User: The target is a DUF2187 domain-containing protein.
Target sequence: MKGWEINYNNNKVTVENRWFGERLYVNGELQDELIGVASRARLWGKLSTGEEIKVTLGGIFKIHCRIFIDQKLVSSD
Starting nanobody: QVQLAETGGGLVQPGGARTLSCAASESISGFRFLGWYRQAPGKPRELVAEIQRSGAKNYGDSLKGRFTISRDNAANTVNLQMNNLAPEDTALYYCNAWGRRGNERLDYWGQGTQVTVSS

Here is the predicted structure of the unmutated complex.
């Protein structure tokens, strides 16, 4: 299991890449989940103030996580 | 395609109350977020209230205590109770249903209902 976490505008945004799926949390509340094995995933959620979160997970050699808030990249691993 | 229709807007006196209702053309039980947004002239659209599938509710920062969101899955509606209205609440109020189907994000909006609080 691999995880990423950021704080943005007093929101805790957490992304999990599990063996059997991917999850996006905001302030501990599950926002989106994909079940199964995939080489690429997109997850969507919202901040407590209503801004849209998009997360992309993927990569050739290791899983990279990009987090976009209102279409602006705010975190890249 | 899901269609959302807002009703309940109109002219309201300061300090007054109003309930907005959003009727959906399909079941709302499957959406991850159902909510209300508003937009006043010359301002960006902002979150008023949302309710998640879990029942968790979230409100815009300046709206706590005055506004209450609820859903009625049997009636297929999302409602916004607004109390103690002030002129700054004057805006076009939009219903929103947001979710996922497979690998597709679903994001549906109504056409809006105008709420005008007279001075």
């Amino acid at each position: 299991m691999k995880g990423w976490e950021i704080n943005y505008n007093n929101n805790k945004v957490t992304v999990e890449n599990r063996w059997f799926g991917e999850r996006l949390y905001v302030n501990g509340e599950l926002q989106d989940e994909l079940i199964g094995v995939a080489s690429r995933a997109r997850l969507w959620g919202k901040l407590s103030t209503g801004e849209e979160i998009k997360v992309t997970l993927g990569g050739i050699f290791k899983i990279h996580c990009r987090i976009f808030i209102d279409q602006k990249l705010v975190s890249s691993d | 395609q899901v269609q959302l229709a807002e009703t309940g807007g109109g002219l309201v006196q300061p300090g007054g109350a109003r309930t907005l209702s959003c009727a959906a053309s399909e079941s709302i039980s499957g959406f991850r977020f159902l909510g209300w947004y508003r937009q006043a002239p010359g301002k960006p659209r902002e979150l008023v209230a949302e309710i998640q599938r879990s029942g968790a509710k979230n409100y815009g920062d300046s709206l706590k205590g005055r506004f209450t969101i609820s859903r009625d899955n049997a009636a297929n509606t999302v409602n916004l109770q607004m109390n103690n209205l002030a002129p700054e609440d004057t805006a076009l109020y939009y219903c929103n249903a947001w979710g996922r189907r497979g690998n597709e994000r679903l994001d549906y909006w109504g056409q809006g209902t105008q709420v005008t609080v007279s001075s």
All structures here are modelled, and each change in binding is predicted, not measured. Counting residues sequentially along each chain, what does the first mutant, p.Asn58Ser in CDR2, do?

Model: It is disfavored by the calculation, so the working design remains the starting nanobody. There, the binder's Asn58 packs against the target's Ser48 and its side chain hydrogen-bonds to that residue's backbone. With Ser58 the modelled pose is too uncertain to read contacts from. A likely reason is that serine's shorter side chain reaches Ser48 less well.

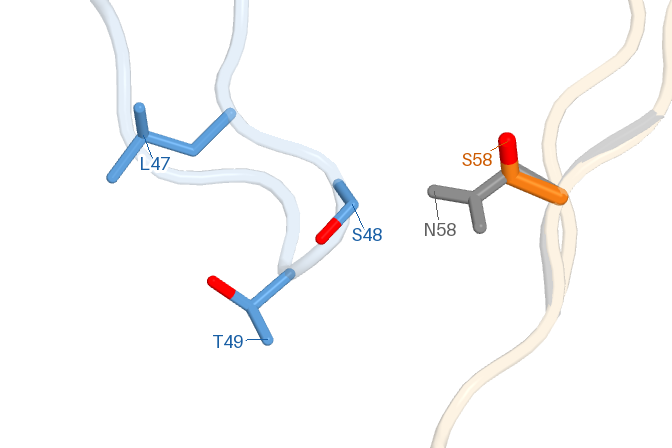
Binder substitution p.Asn58Ser laid onto the earlier pose, with the old side chain in gray, the new one in orange and target residues Leu47, Ser48 and Thr49 in blue. Only one of the repeated predictions is pictured each time, with dashes for its possible hydrogen bonds; the text goes by what most predictions agree on, which may be fewer bonds.

User: Next is p.Arg100Tyr, in CDR3. How does that mutant fare?

Model: It is predicted to bind worse, and Arg100 stays. This arginine forms a salt bridge with the target's Asp32, packs on Asp32, Leu34 and Trp44, and hydrogen-bonds to the backbone of Arg42. No reliable pose emerges for Tyr100. Tyrosine is aromatic but uncharged, so the loss of the charge pairing with Asp32 probably matters.

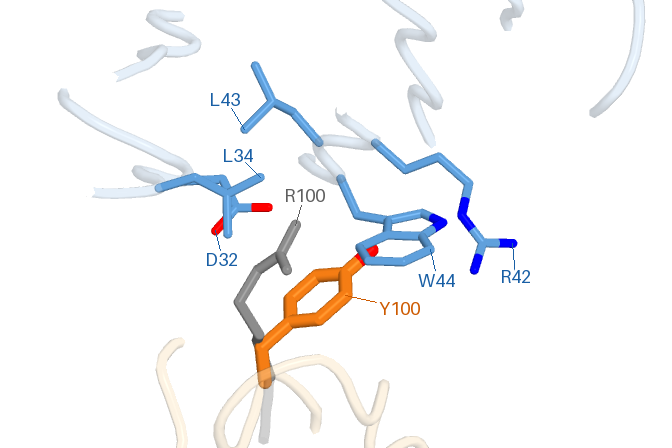
Binder substitution p.Arg100Tyr laid onto the earlier pose, near target residues Asp32, Leu34, Arg42, Leu43 and Trp44.

User: Now three substitutions together: p.Lys57Leu and p.Asn58Ser in CDR2, with p.Arg105Lys in CDR3.

Model: This mutant outperforms the working design in silico and replaces it. Residue 57 has no steady target contact before or after. Ser58 gives up Asn58's contacts with Ser48, while Lys105 keeps what Arg105 had: packing on the target's Trp44 and Glu52, and a salt bridge with Glu52. The binder's Glu50 also gains a salt bridge with the target's Lys46, which may help. The trio doesn't show which substitution deserves credit, though p.Asn58Ser ranks lower by itself in the starting design.

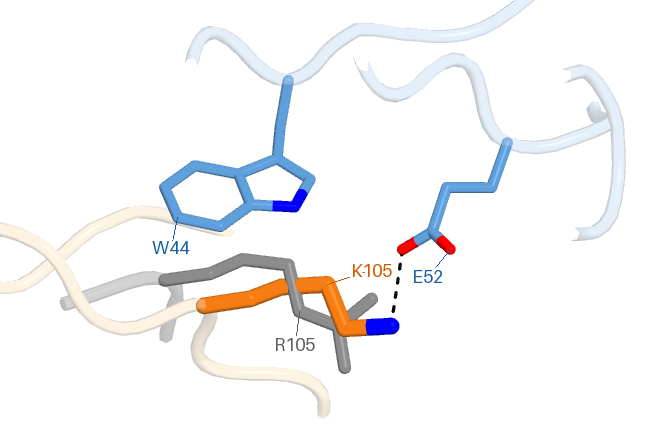
Binder substitution p.Arg105Lys beside target residues Trp44 and Glu52.

User: What about p.Asn96Pro, at the start of CDR3?

Model: It is predicted to destabilize the complex strongly, so Asn96 is kept. The asparagine hydrogen-bonds to the target's Lys46. The model of the proline version is too unsure to show what replaces that bond, but proline's side chain has no polar group to offer the lysine, a plausible reason for the drop.

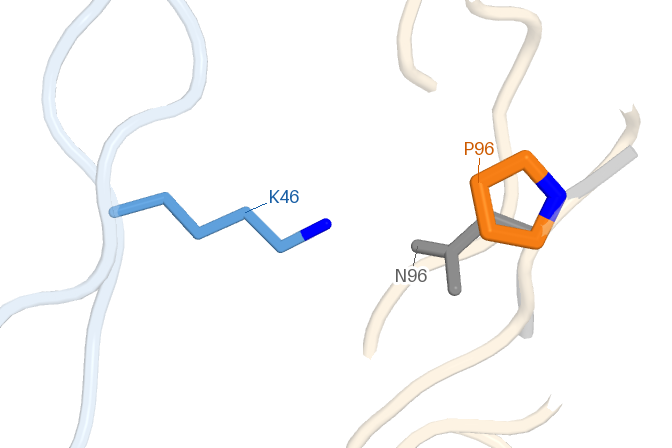
Binder substitution p.Asn96Pro laid onto the earlier pose, near target residue Lys46.

User: Then p.Phe33Gly in CDR1, p.Glu50Asp in CDR2 and p.Asn96Ser in CDR3, all at once?

Model: The triple mutant ranks lower, and the working design is unchanged. All three positions meet the target's Lys46: Phe33 packs on it and on Gln31, Glu50 forms a salt bridge with it, and Asn96 hydrogen-bonds to it. The new contacts can't be read with confidence. Glycine has no side chain to pack with, which may contribute, but the three effects can't be separated.

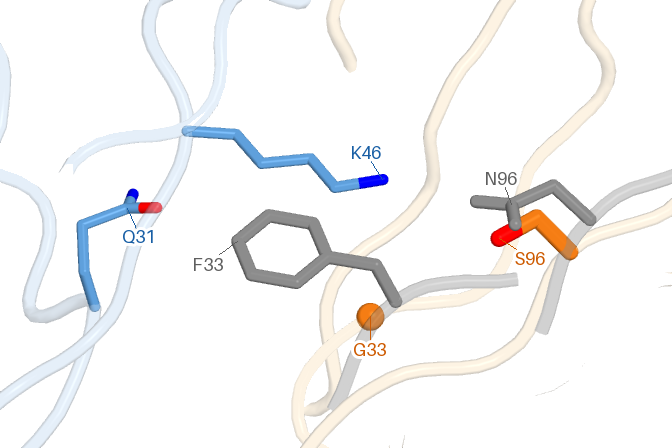
Binder substitutions p.Phe33Gly and p.Asn96Ser near target residues Gln31 and Lys46.

User: Another trio: p.Arg32Tyr in CDR1, with p.Trp98Tyr and p.Arg100His in CDR3.

Model: It is strongly disfavored by the calculation, so none of the three is adopted. Arg32 and Arg100 both form salt bridges with the target's Asp32, and Trp98 packs on Trp44, Gly45 and Lys46. The mutant's own contacts are unclear. Two arginines facing one aspartate are replaced by side chains with little or no positive charge, which probably weakens the pairing, though the share of each substitution is unknown.

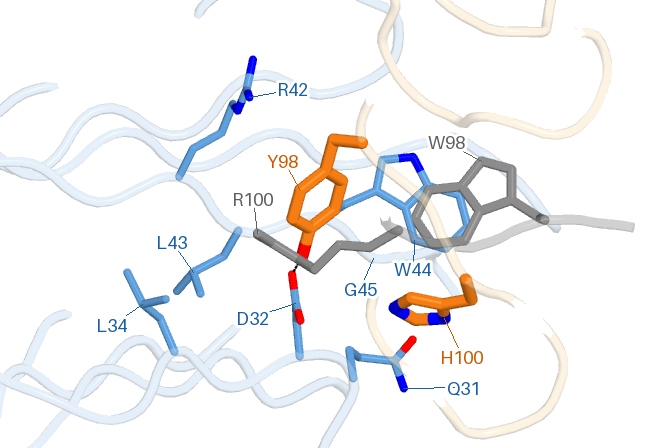
Binder substitutions p.Arg100His and p.Trp98Tyr near target residues Gln31, Asp32, Leu34, Arg42, Leu43, Trp44 and Gly45.

User: And p.Trp98Phe alone, in CDR3?

Model: This one is predicted to bind far better, and it becomes the working design. Phe98 still packs on the target's Trp44 and Lys46, and exchanges Gly45 for Glu52. Nearby, the binder's Phe33 now reaches Gly45 and its Leu47 reaches Gly50, while Arg32 loses its hydrogen bond to the backbone of Gln31. The smaller aromatic ring may let the surfaces settle together more closely.

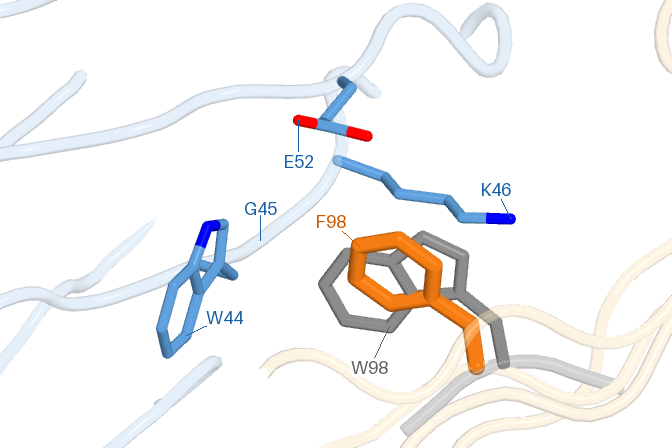
Binder substitution p.Trp98Phe near target residues Trp44, Gly45, Lys46 and Glu52.

User: On that design, try p.Gly30Arg in CDR1, p.Ser58Asn in CDR2 and p.Lys105Arg in CDR3.

Model: The mutant ranks much lower, so Gly30, Ser58 and Lys105 remain. Yet Asn58 regains its packing on Ser48 and the hydrogen bond to that residue's backbone, Arg105 holds the same contacts with Trp44 and Glu52 as Lys105, and Arg30 finds no steady partner. The visible loss is Glu50's packing and salt bridge with the target's Lys46. That may play a part, but the contacts don't account for so large a drop.

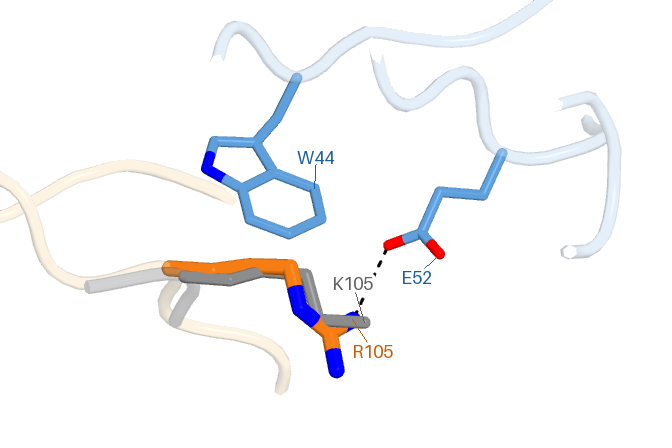
Binder substitution p.Lys105Arg beside target residues Trp44 and Glu52.

User: How about p.Gly30Arg and p.Phe33Asn in CDR1, with p.Arg53Lys in CDR2?

Model: Together they are predicted to stabilize the complex, and all three are carried forward. The contacts don't explain why. Phe33 packs on the target's Gln31, Gly45 and Lys46, whereas Asn33 only grazes Gln31 and Lys46. Positions 30 and 53 lack steady contacts throughout, and Glu50 again loses its packing and salt bridge with Lys46. Asparagine's polarity may suit Gln31 and Lys46, but no single substitution can be credited.

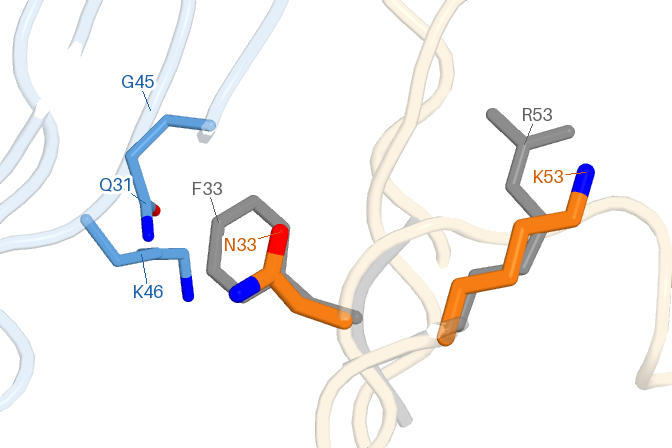
Binder substitutions p.Phe33Asn and p.Arg53Lys near target residues Gln31, Gly45 and Lys46.

User: With those in place, what does p.Glu50Asp in CDR2 do?

Model: It ranks higher and enters the working design. Glu50 has only a marginal contact with the target's Lys46 by now, and Asp50 has none that is steady. Meanwhile the binder's Asn33 comes to pack on Lys46. The shorter acid may leave more room for that, though this is a thin explanation.

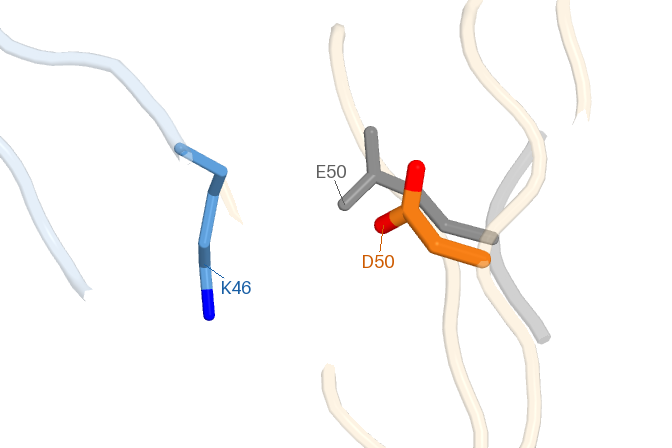
Binder substitution p.Glu50Asp near target residue Lys46.

User: Return to CDR3: p.Arg100Glu?

Model: It is predicted to bind far worse, so the arginine stays. Arg100 still has its salt bridge with the target's Asp32, its packing on Asp32, Leu34 and Trp44, and its hydrogen bond to the backbone of Arg42. The glutamate's pose is not dependable, but the charge argument is simple: an acid beside Asp32 should repel where arginine attracts.

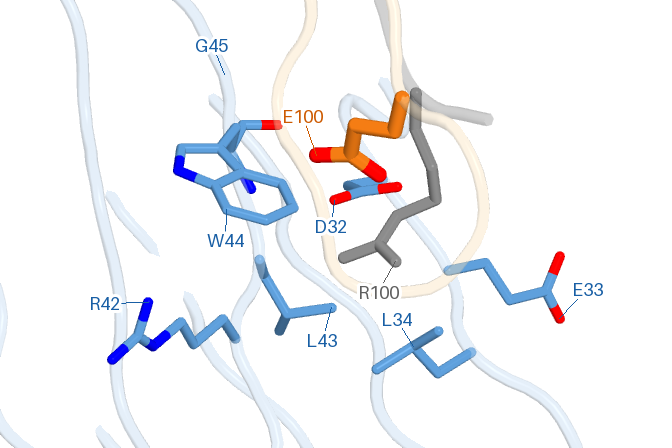
Binder substitution p.Arg100Glu laid onto the earlier pose, near target residues Asp32, Glu33, Leu34, Arg42, Leu43, Trp44 and Gly45.

User: And p.Ser58Phe, in CDR2?

Model: The calculation finds essentially no change, and the working design keeps Ser58. The serine packs on the target's Ser48; the phenylalanine does too, and adds Leu47. Extra nonpolar contact at this spot seems to bring little predicted benefit.

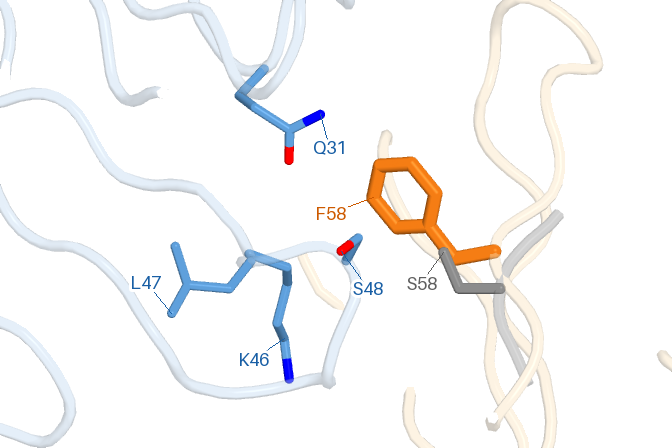
Binder substitution p.Ser58Phe near target residues Gln31, Lys46, Leu47 and Ser48.

User: Next, p.Ser54Gly in CDR2 together with p.Phe98Ile and p.Lys105His in CDR3.

Model: This mutant underperforms badly in silico and is dropped. Ser54 hydrogen-bonds to the target's Glu29, Phe98 packs on Trp44, Gly45, Lys46 and Glu52, and Lys105 packs on Trp44 and Glu52 while forming a salt bridge with Glu52. The replacement contacts are too doubtful to describe. Isoleucine lacks an aromatic ring to set against Trp44, one possible reason among three untested ones.

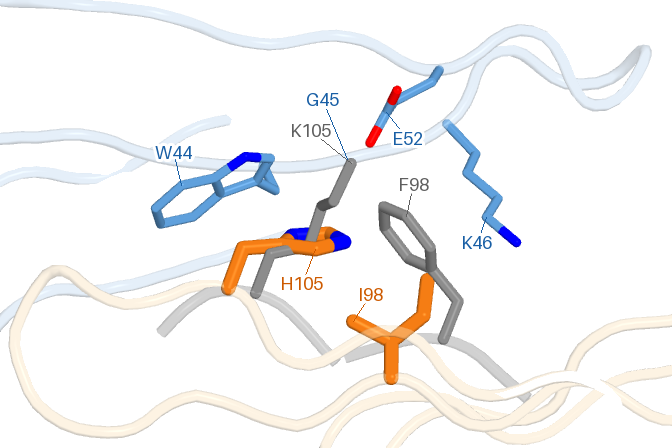
Binder substitutions p.Phe98Ile and p.Lys105His near target residues Trp44, Gly45, Lys46 and Glu52.

User: What if position 100 becomes nonpolar, with p.Arg100Leu?

Model: The complex is predicted to be strongly destabilized, and Arg100 is retained. Leu100 packs only on the target's Asp32; the salt bridge, the hydrogen bond to Arg42's backbone and the packing on Leu34 and Trp44 all go. The binder's Asn103 gains a hydrogen bond to the backbone of Arg42, evidently not enough. An uncharged side chain cannot pair with Asp32, which probably costs most.

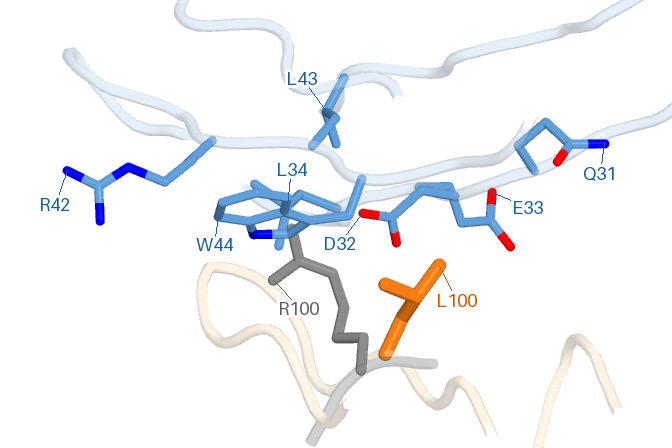
Binder substitution p.Arg100Leu near target residues Gln31, Asp32, Glu33, Leu34, Arg42, Leu43 and Trp44.

User: Three CDR3 substitutions now: p.Phe98Trp, p.Asn103Asp and p.Glu104Lys.

Model: The trio ranks far lower, leaving the working design as it is. Trp98 still packs on the target's Trp44, Gly45 and Lys46 but loses Glu52. Asp103 gains packing and a salt bridge with Arg42, and Lys104, like Glu104, makes only slight contact with Trp44. The binder's Gln52 also loses its hydrogen bond to Gln31. The bulkier tryptophan may fit less well, but its effect isn't isolated; the new salt bridge clearly doesn't rescue the mutant.

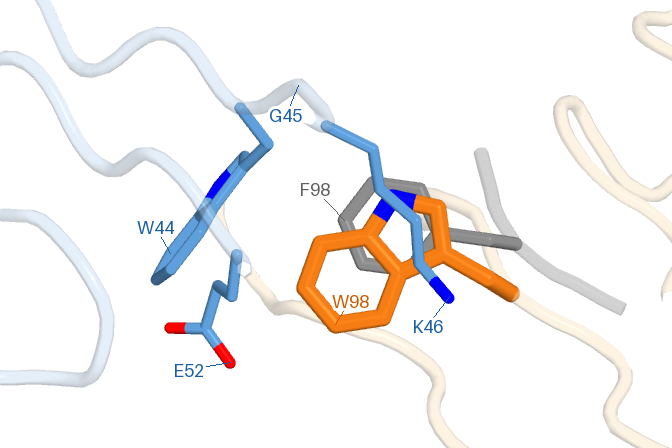
Binder substitution p.Phe98Trp near target residues Trp44, Gly45, Lys46 and Glu52.

User: How do p.Arg32Tyr and p.Asn33Trp in CDR1 do, combined with p.Ser54Pro in CDR2?

Model: They are heavily disfavored by the calculation, and none is kept. Arg32 packs on the target's Gln31 and hydrogen-bonds to its backbone; Tyr32 packs on Asp32 instead. Trp33 trades Asn33's contact with Lys46 for Gln31 and Gly45. Pro54 loses Ser54's hydrogen bond to Glu29, as expected without a hydroxyl. Elsewhere, Tyr37 loses a hydrogen bond to Gly50's backbone and Ser58 its packing on Ser48. Lost polar contacts may outweigh the new aromatic ones.

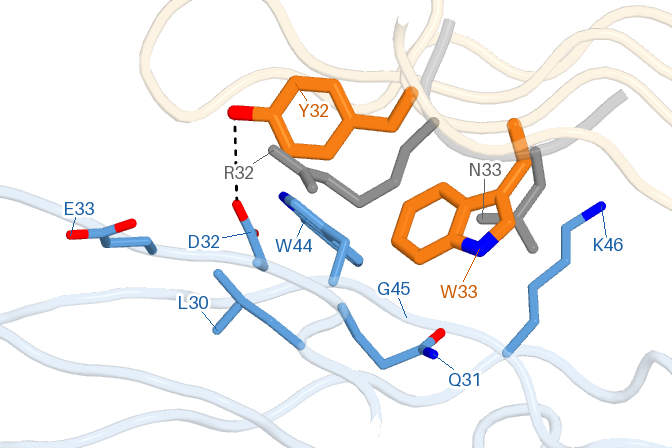
Binder substitutions p.Arg32Tyr and p.Asn33Trp near target residues Leu30, Gln31, Asp32, Glu33, Trp44, Gly45 and Lys46.

User: Then p.Arg32Phe in CDR1, p.Ser58Asp in CDR2 and p.Phe98Ile in CDR3?

Model: The prediction is much worse binding, so the working design stands. At stake are Arg32's packing and backbone hydrogen bond at Gln31, Ser58's packing on Ser48, and Phe98's contacts with Trp44, Gly45, Lys46 and Glu52. The mutant's pose is too shaky to say which survive. Phenylalanine at 32 cannot offer arginine's polar group to Gln31, a possible factor, but the blame can't be divided.

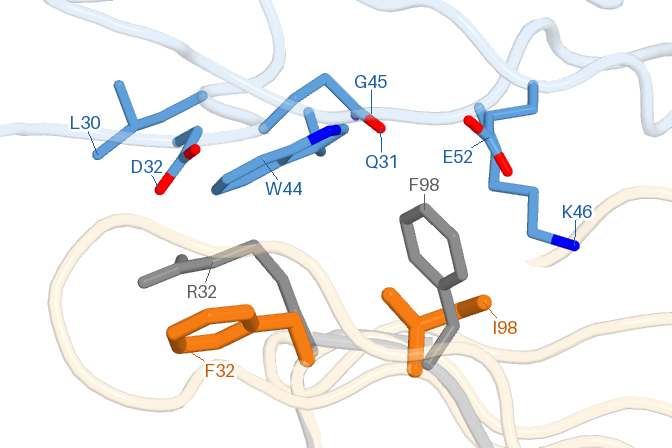
Binder substitutions p.Phe98Ile and p.Arg32Phe laid onto the earlier pose, near target residues Leu30, Gln31, Asp32, Trp44, Gly45, Lys46 and Glu52.

User: Does removing the side chain altogether, with p.Arg100Gly, tell us more?

Model: It ranks lower, and the arginine remains. Gly100 has only faint contact with the target's Gln31, Asp32 and Trp44. Neighbors partly compensate: Gly102's backbone hydrogen-bonds to Asp32, and Asn103 bonds to Arg42's backbone through both its own backbone and its side chain. These additions presumably fall short of replacing a charged side chain that also packs.

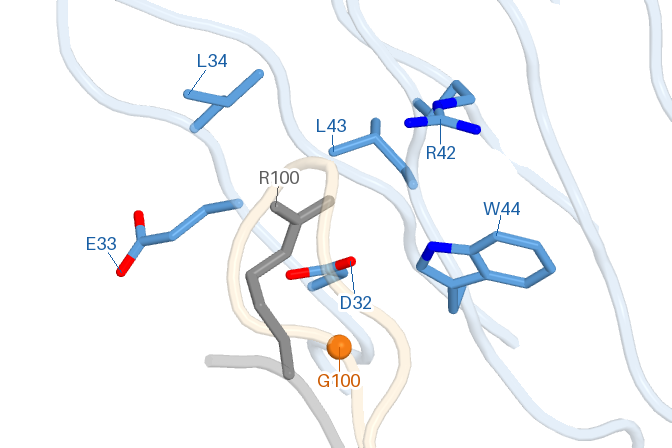
Binder substitution p.Arg100Gly near target residues Asp32, Glu33, Leu34, Arg42, Leu43 and Trp44.

User: And p.Arg32Ile in CDR1, p.Ser58Leu in CDR2 and p.Arg100Ile in CDR3?

Model: This mutant is predicted to bind far worse and is not adopted. Arg32's contacts with Gln31, Ser58's packing on Ser48, and Arg100's salt bridge with Asp32, along with its wider contacts, are all put at risk, and no trustworthy pose shows what takes their place. Swapping two arginines for nonpolar side chains beside an acidic target residue probably hurts, although the trio hides each one's share.

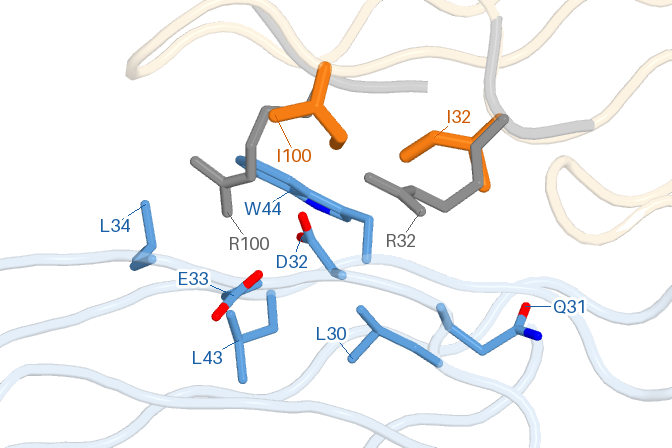
Binder substitutions p.Arg100Ile and p.Arg32Ile laid onto the earlier pose, near target residues Leu30, Gln31, Asp32, Glu33, Leu34, Leu43 and Trp44.

User: Which design ends up best overall?

Model: The one completed by p.Glu50Asp. Relative to the start it carries p.Gly30Arg, p.Phe33Asn, p.Glu50Asp, p.Arg53Lys, p.Lys57Leu, p.Asn58Ser, p.Trp98Phe and p.Arg105Lys, and it is predicted to bind far better.
Final nanobody: QVQLAETGGGLVQPGGARTLSCAASESISRFRNLGWYRQAPGKPRELVADIQKSGALSYGDSLKGRFTISRDNAANTVNLQMNNLAPEDTALYYCNAFGRRGNEKLDYWGQGTQVTVSS

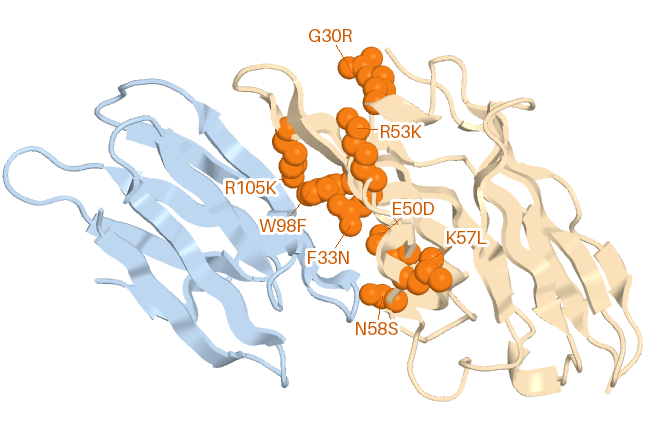
The whole final complex, with the target in pale blue, the binder in pale orange and the side chains that differ from the start as orange spheres.

User: So what does this target want from a binder?

Model: The predictions favor CDR3 as the core of the interface. Position 100 gives the clearest lesson: keep arginine, which pairs with the target's Asp32 and also reaches Leu34, Arg42 and Trp44. Tyrosine, glutamate, leucine and glycine each rank lower alone, and histidine and isoleucine do so in company. Avoid an acid or a plain nonpolar side chain there.

At 98, phenylalanine is favored against Trp44, Gly45, Lys46 and Glu52. It clearly beats tryptophan in a direct swap; tyrosine and isoleucine appear only in losing combinations. At 96, asparagine suits Lys46 and proline is best avoided; serine is less certain, having been tried only within a trio. At 105, a positive charge faces Glu52. Lysine is in the best design, but its advantage over arginine is never isolated.

Around this core, the evidence is softer. Arg32 beside Gln31 and Ser54 beside Glu29 look worth keeping, since every mutant that replaces them ranks far lower, though always with other changes. Asn33 belongs to a favored trio, while glycine and tryptophan there belong to disfavored ones. Asp50 helps once Asn33 is in place, but not in an earlier combination. Position 58 depends on its surroundings: serine loses alone in the starting design, yet sits in the best one, where phenylalanine merely equals it.

Above all, a new contact is no guarantee of a gain. Added salt bridges, hydrogen bonds or packing accompany several lower-ranked mutants, so the predictions favor protecting the charged and aromatic core before adding contacts at the edge.